Side-chain substitutions in a minibinder against a phosphoesterase domain

The target was a DNA ligase D-like 3'-phosphoesterase domain-containing protein.

Target sequence: MSLDEYQRLRDFTKSPEPKGSTKKSAGSIFVVHEHHATHLHYDLRLEMGGVLRSWAVPKEPPEKEGVKRLAIQTEDHPLEYADFEGTIPEGMYGAGAVRIWDKGEFSLEEEKEDRLLFLLKGRKLIGRYALIKTKFKGKDSWLLFKRKP

Starting minibinder, the first template: MLTDEDAALLRRVIDLAIEEDMLTPDAEEVFREEVARGRFDADVWRDLFDEVAARYGPEGVTGEDERRFARMVARDYAAR

Co-folded model of the target and the binder:
């Protein structure tokens, strides 16, 4: 996991986003950013390996069982991004307003190439979750859903 | 609740997706379990259906299939 793609896509002389660096992780957190770009979407970010692994979700992540969301994996983000709120200027990658929609603890239960099983302890997202890789919307597409206890 | 005809359509969509290598084994299991439980989440099923329909064209996904699927989507959104 690296921040090379994250940093390549951005101009930190103009963007309020943190440049960041890979850091020793002291804990395991998740954040969901609400991103008011061209289209409103949500970015699920999970602290893994000293970075935030990230997925763009076109609708609110599921708070209840029985709801499935498509999630498109995006570039890893620095841990400092977990507290970021602000407006990314027009003309820049990811332009638009960014707010924290949910935040809390993340615990990994199982990690495989095509499957992540984990626990979330947020204010909105609480319980057992899954990210399951698919093929039908490209190699970076996954399904996100809340699992039964 | 899914009717028998609705479930049959969804199972066929899964079969078509598998034939074109559009689903991982874990993803296939997720969709098959949803059908077995009589559950239908229109948002994610529309994404799969649209890709299958695009891949196969009208010979694989007929106008009747599309009309049935559209009714299923409308029913799910109305129930939300």
């Amino acid at each position: 996991m690296s921040l090379d793609e994250y940093q390549r896509l951005r101009d930190f002389t103009k963007s309020p986003e943190p440049k960041g660096s890979t850091k020793k992780s002291a804990g395991s957190i998740f954040v969901v950013h609400e991103h008011h770009a061209t289209h409103l979407h949500y970015d699920l970010r999970l602290e893994m390996g000293g970075v935030l692994r990230s997925w763009a979700v076109p609708k609110e992540p599921p708070e209840k069982e029985g709801v499935k969301r498509l999630a498109i994996q995006t570039e890893d983000h620095p841990l400092e991004y977990a507290d970021f709120e602000g407006t990314i200027p027009e003309g820049m990658y990811g332009a638009g307003a960014v707010r924290i929609w949910d935040k809390g603890e993340f615990s990994l239960e199982e990690e495989k190439e095509d499957r992540l099983l984990f626990l979330l302890k947020g204010r909105k997202l609480i319980g057992r979750y899954a990210l399951i890789k698919t093929k039908f919307k490209g190699k970076d597409s996954w399904l996100l859903f809340k699992r039964k206890p | 609740m899914l009717t028998d005809e609705d479930a049959a359509l969804l199972r066929r969509v899964i079969d078509l997706a598998i034939e074109e290598d559009m689903l991982t084994p874990d993803a296939e299991e997720v969709f098959r379990e949803e059908v077995a439980r009589g559950r239908f989440d229109a948002d994610v099923w529309r994404d799969l259906f649209d890709e299958v329909a695009a891949r196969y064209g009208p010979e694989g996904v007929t106008g009747e299939d599309e009309r049935r699927f559209a009714r299923m989507v409308a029913r799910d959104y109305a129930a939300r």

All structures, and all judgments of whether a substitution strengthened, weakened or preserved binding, were computed rather than measured.

Binding after D41L and L48F was predicted to be far weaker, with no reliable pose. The binder's loop residue Asp41 had hydrogen-bonded to the backbone of target Lys68, which a leucine side chain cannot do. Leu48, in helix 3, had rested against target Phe136, where a ring may have been too bulky.

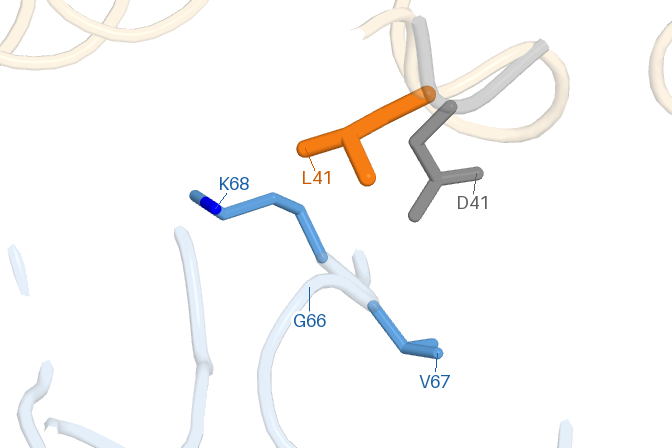
D41L, laid onto the template's pose near target Gly66, Val67 and Lys68, with the old side chain gray, the new one orange and target residues blue. In every panel, a dashed line is a polar contact in that particular model; only those that persist from model to model count as bonds in the text.

The D41K and D43Q variant was classed as strongly reducing predicted affinity and could not be placed with confidence. In the template, Asp43 in helix 3 formed salt bridges with target Lys59 and Arg69. Removing two acids and adding a lysine probably suited this positive patch poorly.

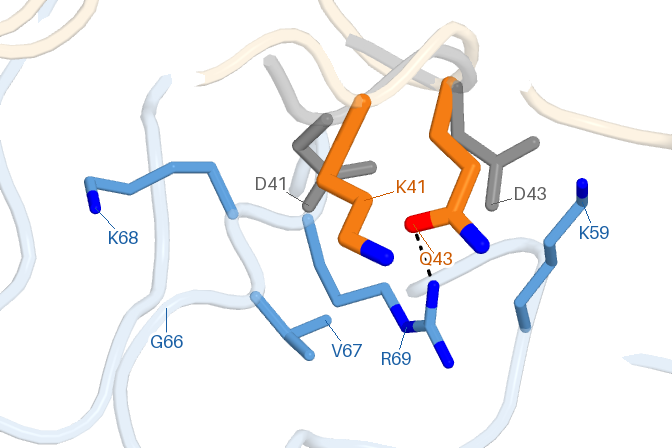
D41K and D43Q near target Lys59, Lys68 and Arg69.

With D26S and R39D, predicted affinity improved, and this variant became the template. In helix 2, Ser26 gave up the aspartate's salt bridge to target Arg115 but hydrogen-bonded to target Asp114 and packed against Ile132, while binder Glu29 took over the bridge. A small neutral hydroxyl plausibly sat better beside Asp114 than another acid. Binder loop residue 39 went from grazing target Gly66 to no lasting contact, though its charge reversal may also have mattered.

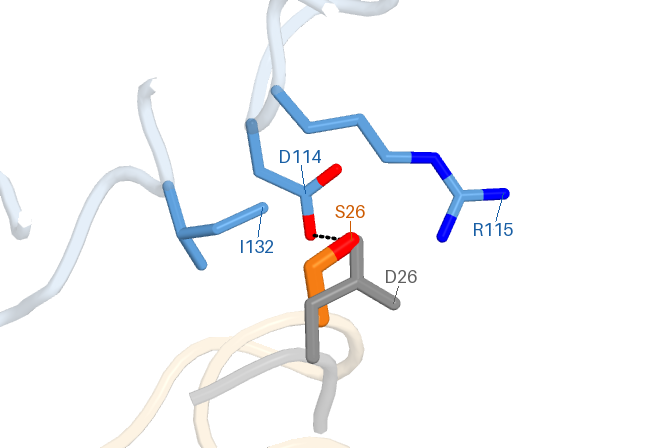
D26S with target Asp114, Arg115 and Ile132.

Binding after D21E and M22R was modelled as weaker. In this binder loop, Asp21 had formed a salt bridge with target Lys135, and Met22 had held target Phe136 through packing and a backbone hydrogen bond. Both replacements only brushed the target.

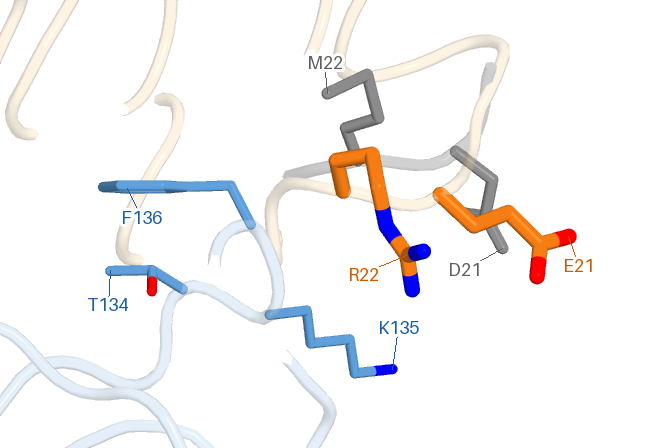
D21E and M22R with target Thr134, Lys135 and Phe136.

Pairing M22R with A27L was computed to be strongly affinity-reducing, leaving no dependable pose. Ala27 in helix 2 had sat against target Thr134, perhaps with no room for leucine, though Arg22 could share the blame.

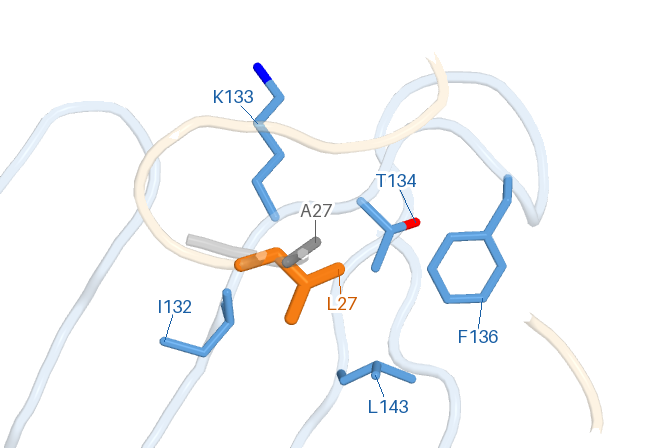
A27L among target Ile132, Thr134, Phe136 and Leu143.

With E29D and F31Y in helix 2, predicted affinity worsened. The shorter Asp29 lost the salt bridge to target Arg115, while Tyr31 kept the phenylalanine's contacts with target Phe136 and Leu143. The lost bridge was the visible cost, but a hydroxyl among hydrophobic neighbours may have added another.

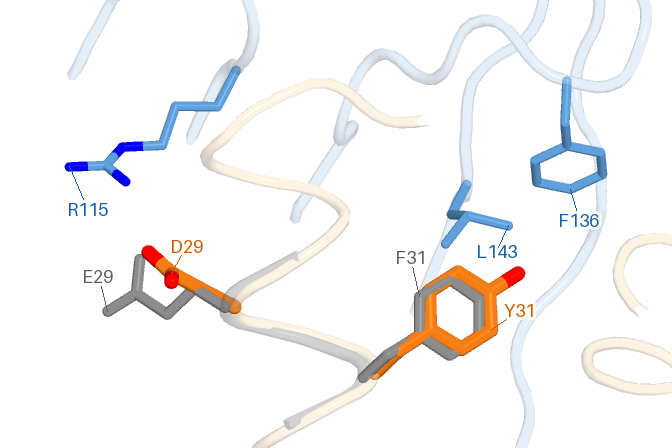
E29D and F31Y with target Arg115, Phe136 and Leu143.

Binding after E29V and F31A was expected to be much weaker, and the binder's placement became uncertain. Valine offered no charge for target Arg115, and alanine probably left a gap where the ring had met target Phe136 and Leu143.

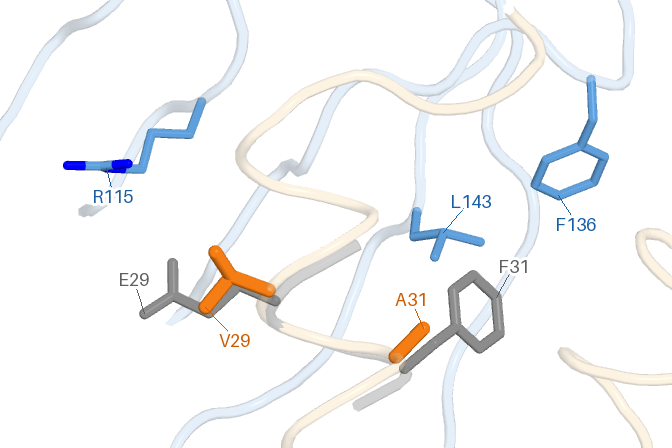
E29V and F31A with target Arg115, Phe136 and Leu143.

The E34Q and L48K variant was predicted to be sharply affinity-reducing, with no trustworthy complex. Gln34 in helix 2 lacked the charge that had paired with target Lys68, and Lys48 brought a charge to a hydrophobic contact with target Phe136. Either could have been responsible.

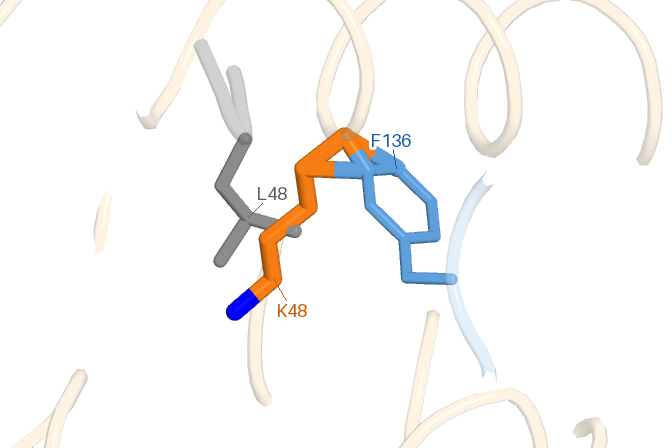
L48K beside target Phe136.

With V30F in helix 2 and V44L in helix 3, predicted affinity was roughly maintained, so the template stayed. Phe30 kept contacts with target Lys68, Ile132 and Phe145 and added Leu143, while Leu44 touched target Lys68 and Leu143 as valine had. Binder Thr24 gained a hydrogen bond to target Asp114, but binder Asp41 lost its own to Lys68, so gains and losses may have cancelled.

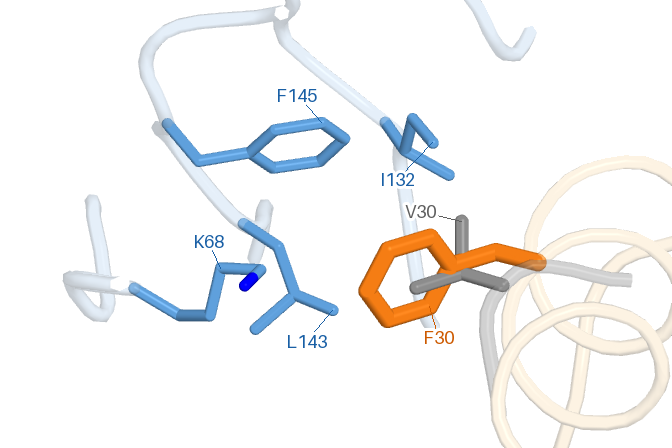
V30F among target Lys68, Ile132, Leu143 and Phe145.

Binding after T24W and S26Q was computed to be far weaker, without a credible pose. Binder loop residue Thr24 had nestled against target Asp114, Thr134 and Lys135 and hydrogen-bonded to the Lys133 backbone. Larger side chains probably could not fit the close polar network it shared with Ser26.

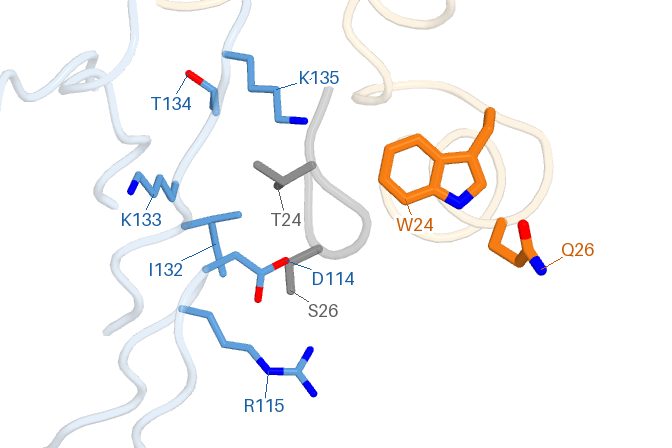
T24W and S26Q, laid onto the template's pose near target Asp114, Arg115 and Ile132 through Lys135.

The T24R and F31M variant was classed as greatly reducing predicted affinity, and its pose was unresolved. Arginine put a long, positive side chain where threonine had fitted beside target Lys133 and Lys135. Methionine, though hydrophobic, may have been a poor substitute for the ring against target Phe136.

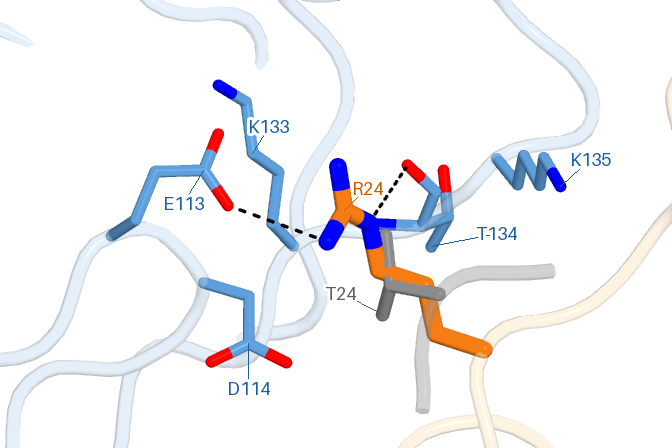
T24R near target Asp114, Lys133, Thr134 and Lys135.

With V44W and D47I in helix 3, modelled affinity worsened. Trp44 reached additionally to target Leu70, Thr134 and Phe136, and Ile47 to target Leu70 and Lys137. However, binder Met22 stopped packing against Phe136, and binder Phe31 lost target Leu143. The added bulk seemed to displace existing contacts.

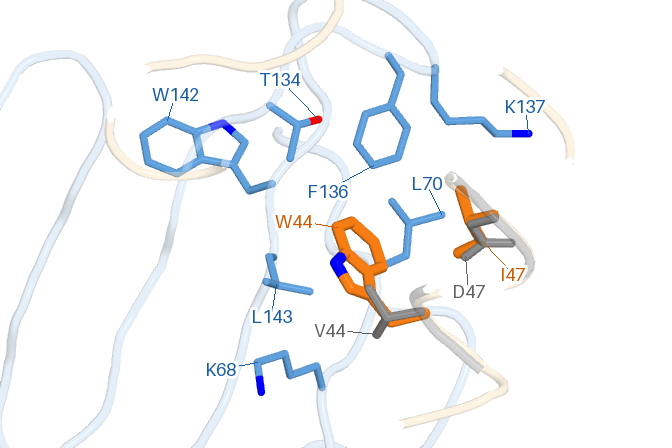
V44W and D47I with target Lys68, Leu70, Phe136, Lys137 and Leu143.

Binding after P25M and L48A was predicted to be much weaker, with no convincing placement. Pro25 had only skimmed target Asp114 but may have shaped the start of helix 2. Ala48 was probably too short to replace leucine against target Phe136.

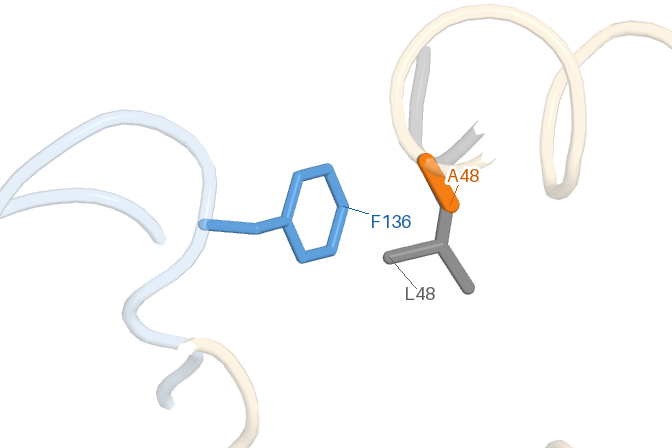
L48A, laid onto the template's pose beside target Phe136.

The F31P and E34A variant was computed to be severely affinity-reducing and gave no reliable complex. It removed both the ring facing target Phe136 and Leu143 and the acid facing target Lys68. Proline may also have distorted helix 2.

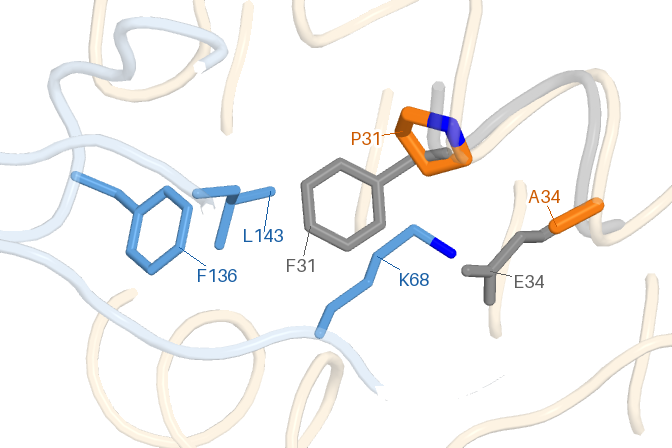
F31P and E34A, laid onto the template's pose near target Lys68, Phe136 and Leu143.

With M22L and R37E, predicted affinity improved, and both were carried forward. Leu22 preserved methionine's packing and backbone hydrogen bond with target Phe136. In helix 2, Arg37 had held a positive charge near target Lys148, whereas Glu37 formed a salt bridge with it, as did binder Asp39. Turning repulsion into attraction was a likely contributor, although neither substitution was tested alone.

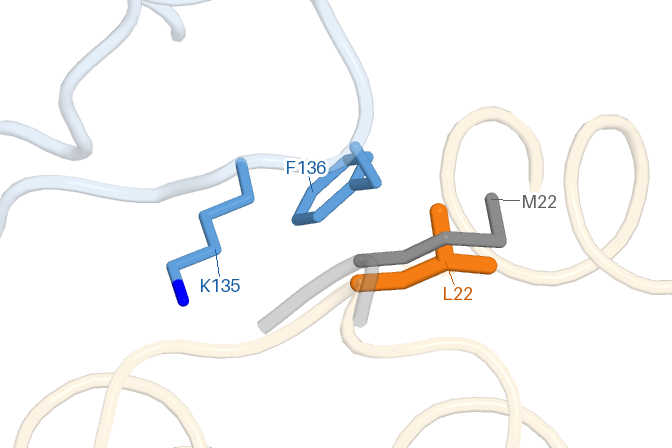
M22L with target Lys135 and Phe136.

Binding after D21I and F31Y was modelled as far weaker. Ile21 could not keep the salt bridge to target Lys135, and Tyr31 touched target Leu143 but no longer Phe136. Binder Asp39 also lost its bridge to target Lys148, suggesting a wider shift.

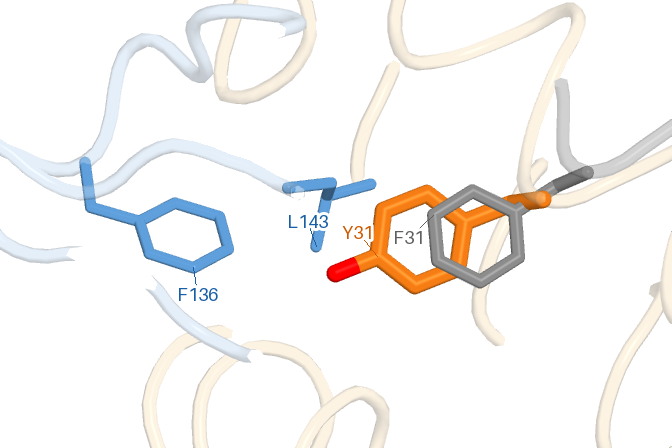
F31Y with target Phe136 and Leu143.

The E34D and A42G variant was predicted to be affinity-enhancing and became the template. Asp34 kept the salt bridge to target Lys68 without glutamate's packing against it, and position 42 in helix 3 had no stable target contact before or after. These contacts did not explain the gain.

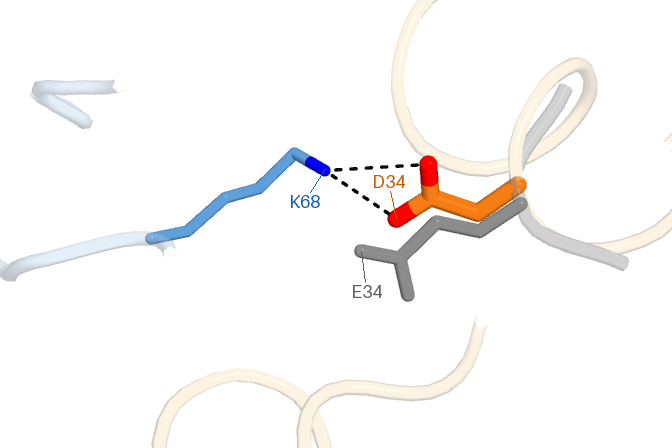
E34D beside target Lys68.

With D47M and Y56V in helix 3, computed affinity improved, and both joined the template. Met47 retained aspartate's contacts with target Phe136 and Lys137 and added Leu70. A flexible hydrophobic chain plausibly suited that largely nonpolar patch better than an acid. Binder position 56 made no persistent target contact either way, but an indirect effect remained possible.

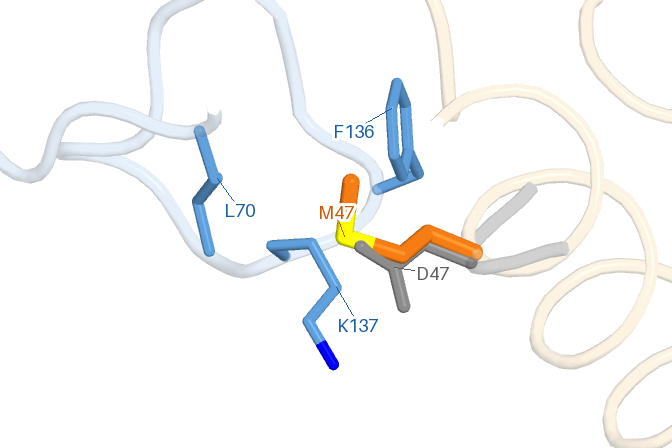
D47M with target Leu70, Phe136 and Lys137.

Binding after A7K in helix 1 and F69L in helix 4 was predicted to be about the same, and the template was kept. Neither position engaged the target before or after. Elsewhere, binder Glu51 gained a salt bridge to target Lys137 while some packing was lost, including that of binder Met47 against target Phe136.

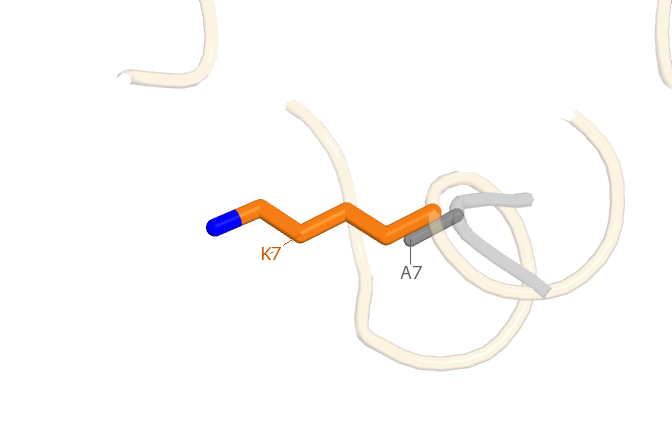
A7K, with no target residue close enough to be drawn.

The best design overall carried M22L, D26S, E34D, R37E, R39D, A42G, D47M and Y56V. Its interface was modelled with confidence, and it was predicted to bind far better than the starting design.

Final sequence: MLTDEDAALLRRVIDLAIEEDLLTPSAEEVFREDVAEGDFDGDVWRMLFDEVAARVGPEGVTGEDERRFARMVARDYAAR

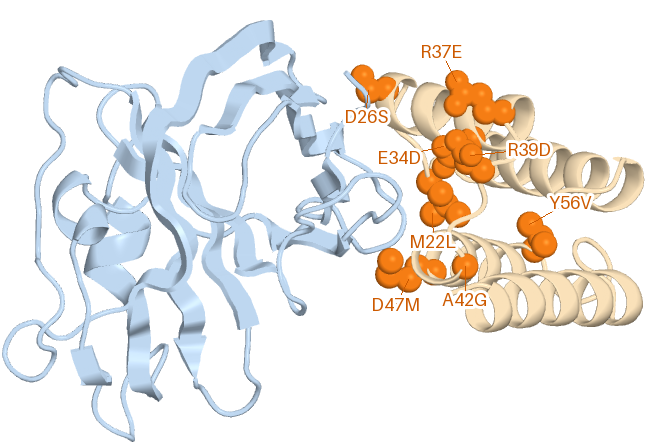
The whole final complex, with the target pale blue, the binder pale orange and side chains that differ from the start as orange spheres.

The predictions favored a binder that surrounded target Phe136 with hydrophobic side chains: leucines at 22, 23 and 48, phenylalanine at 31 and methionine at 47, supported by backbone hydrogen bonds from residue 22. Near target Asp114 and Ile132 through Lys135, they favored small binder residues, with Thr24 and Ser26 supplying hydrogen bonds and Ala27 fitting closely. Valine sufficed at binder positions 30 and 44, where moderate enlargement brought no clear gain.

Around that core, the predictions favored acids facing the target's positive charges: binder Asp21 for Lys135, Glu29 for Arg115, Asp34 for Lys68, and Glu37 and Asp39 for Lys148, with Asp41 bonding to the Lys68 backbone. Because substitutions came in pairs, individual preferences remained inferences. With that caution, the things to avoid were bulk at binder positions 24, 26 and 27, tryptophan at 44, positive charge at 22, 37, 41 or 48, loss of those acidic partners, and replacement of Phe31 or Leu48.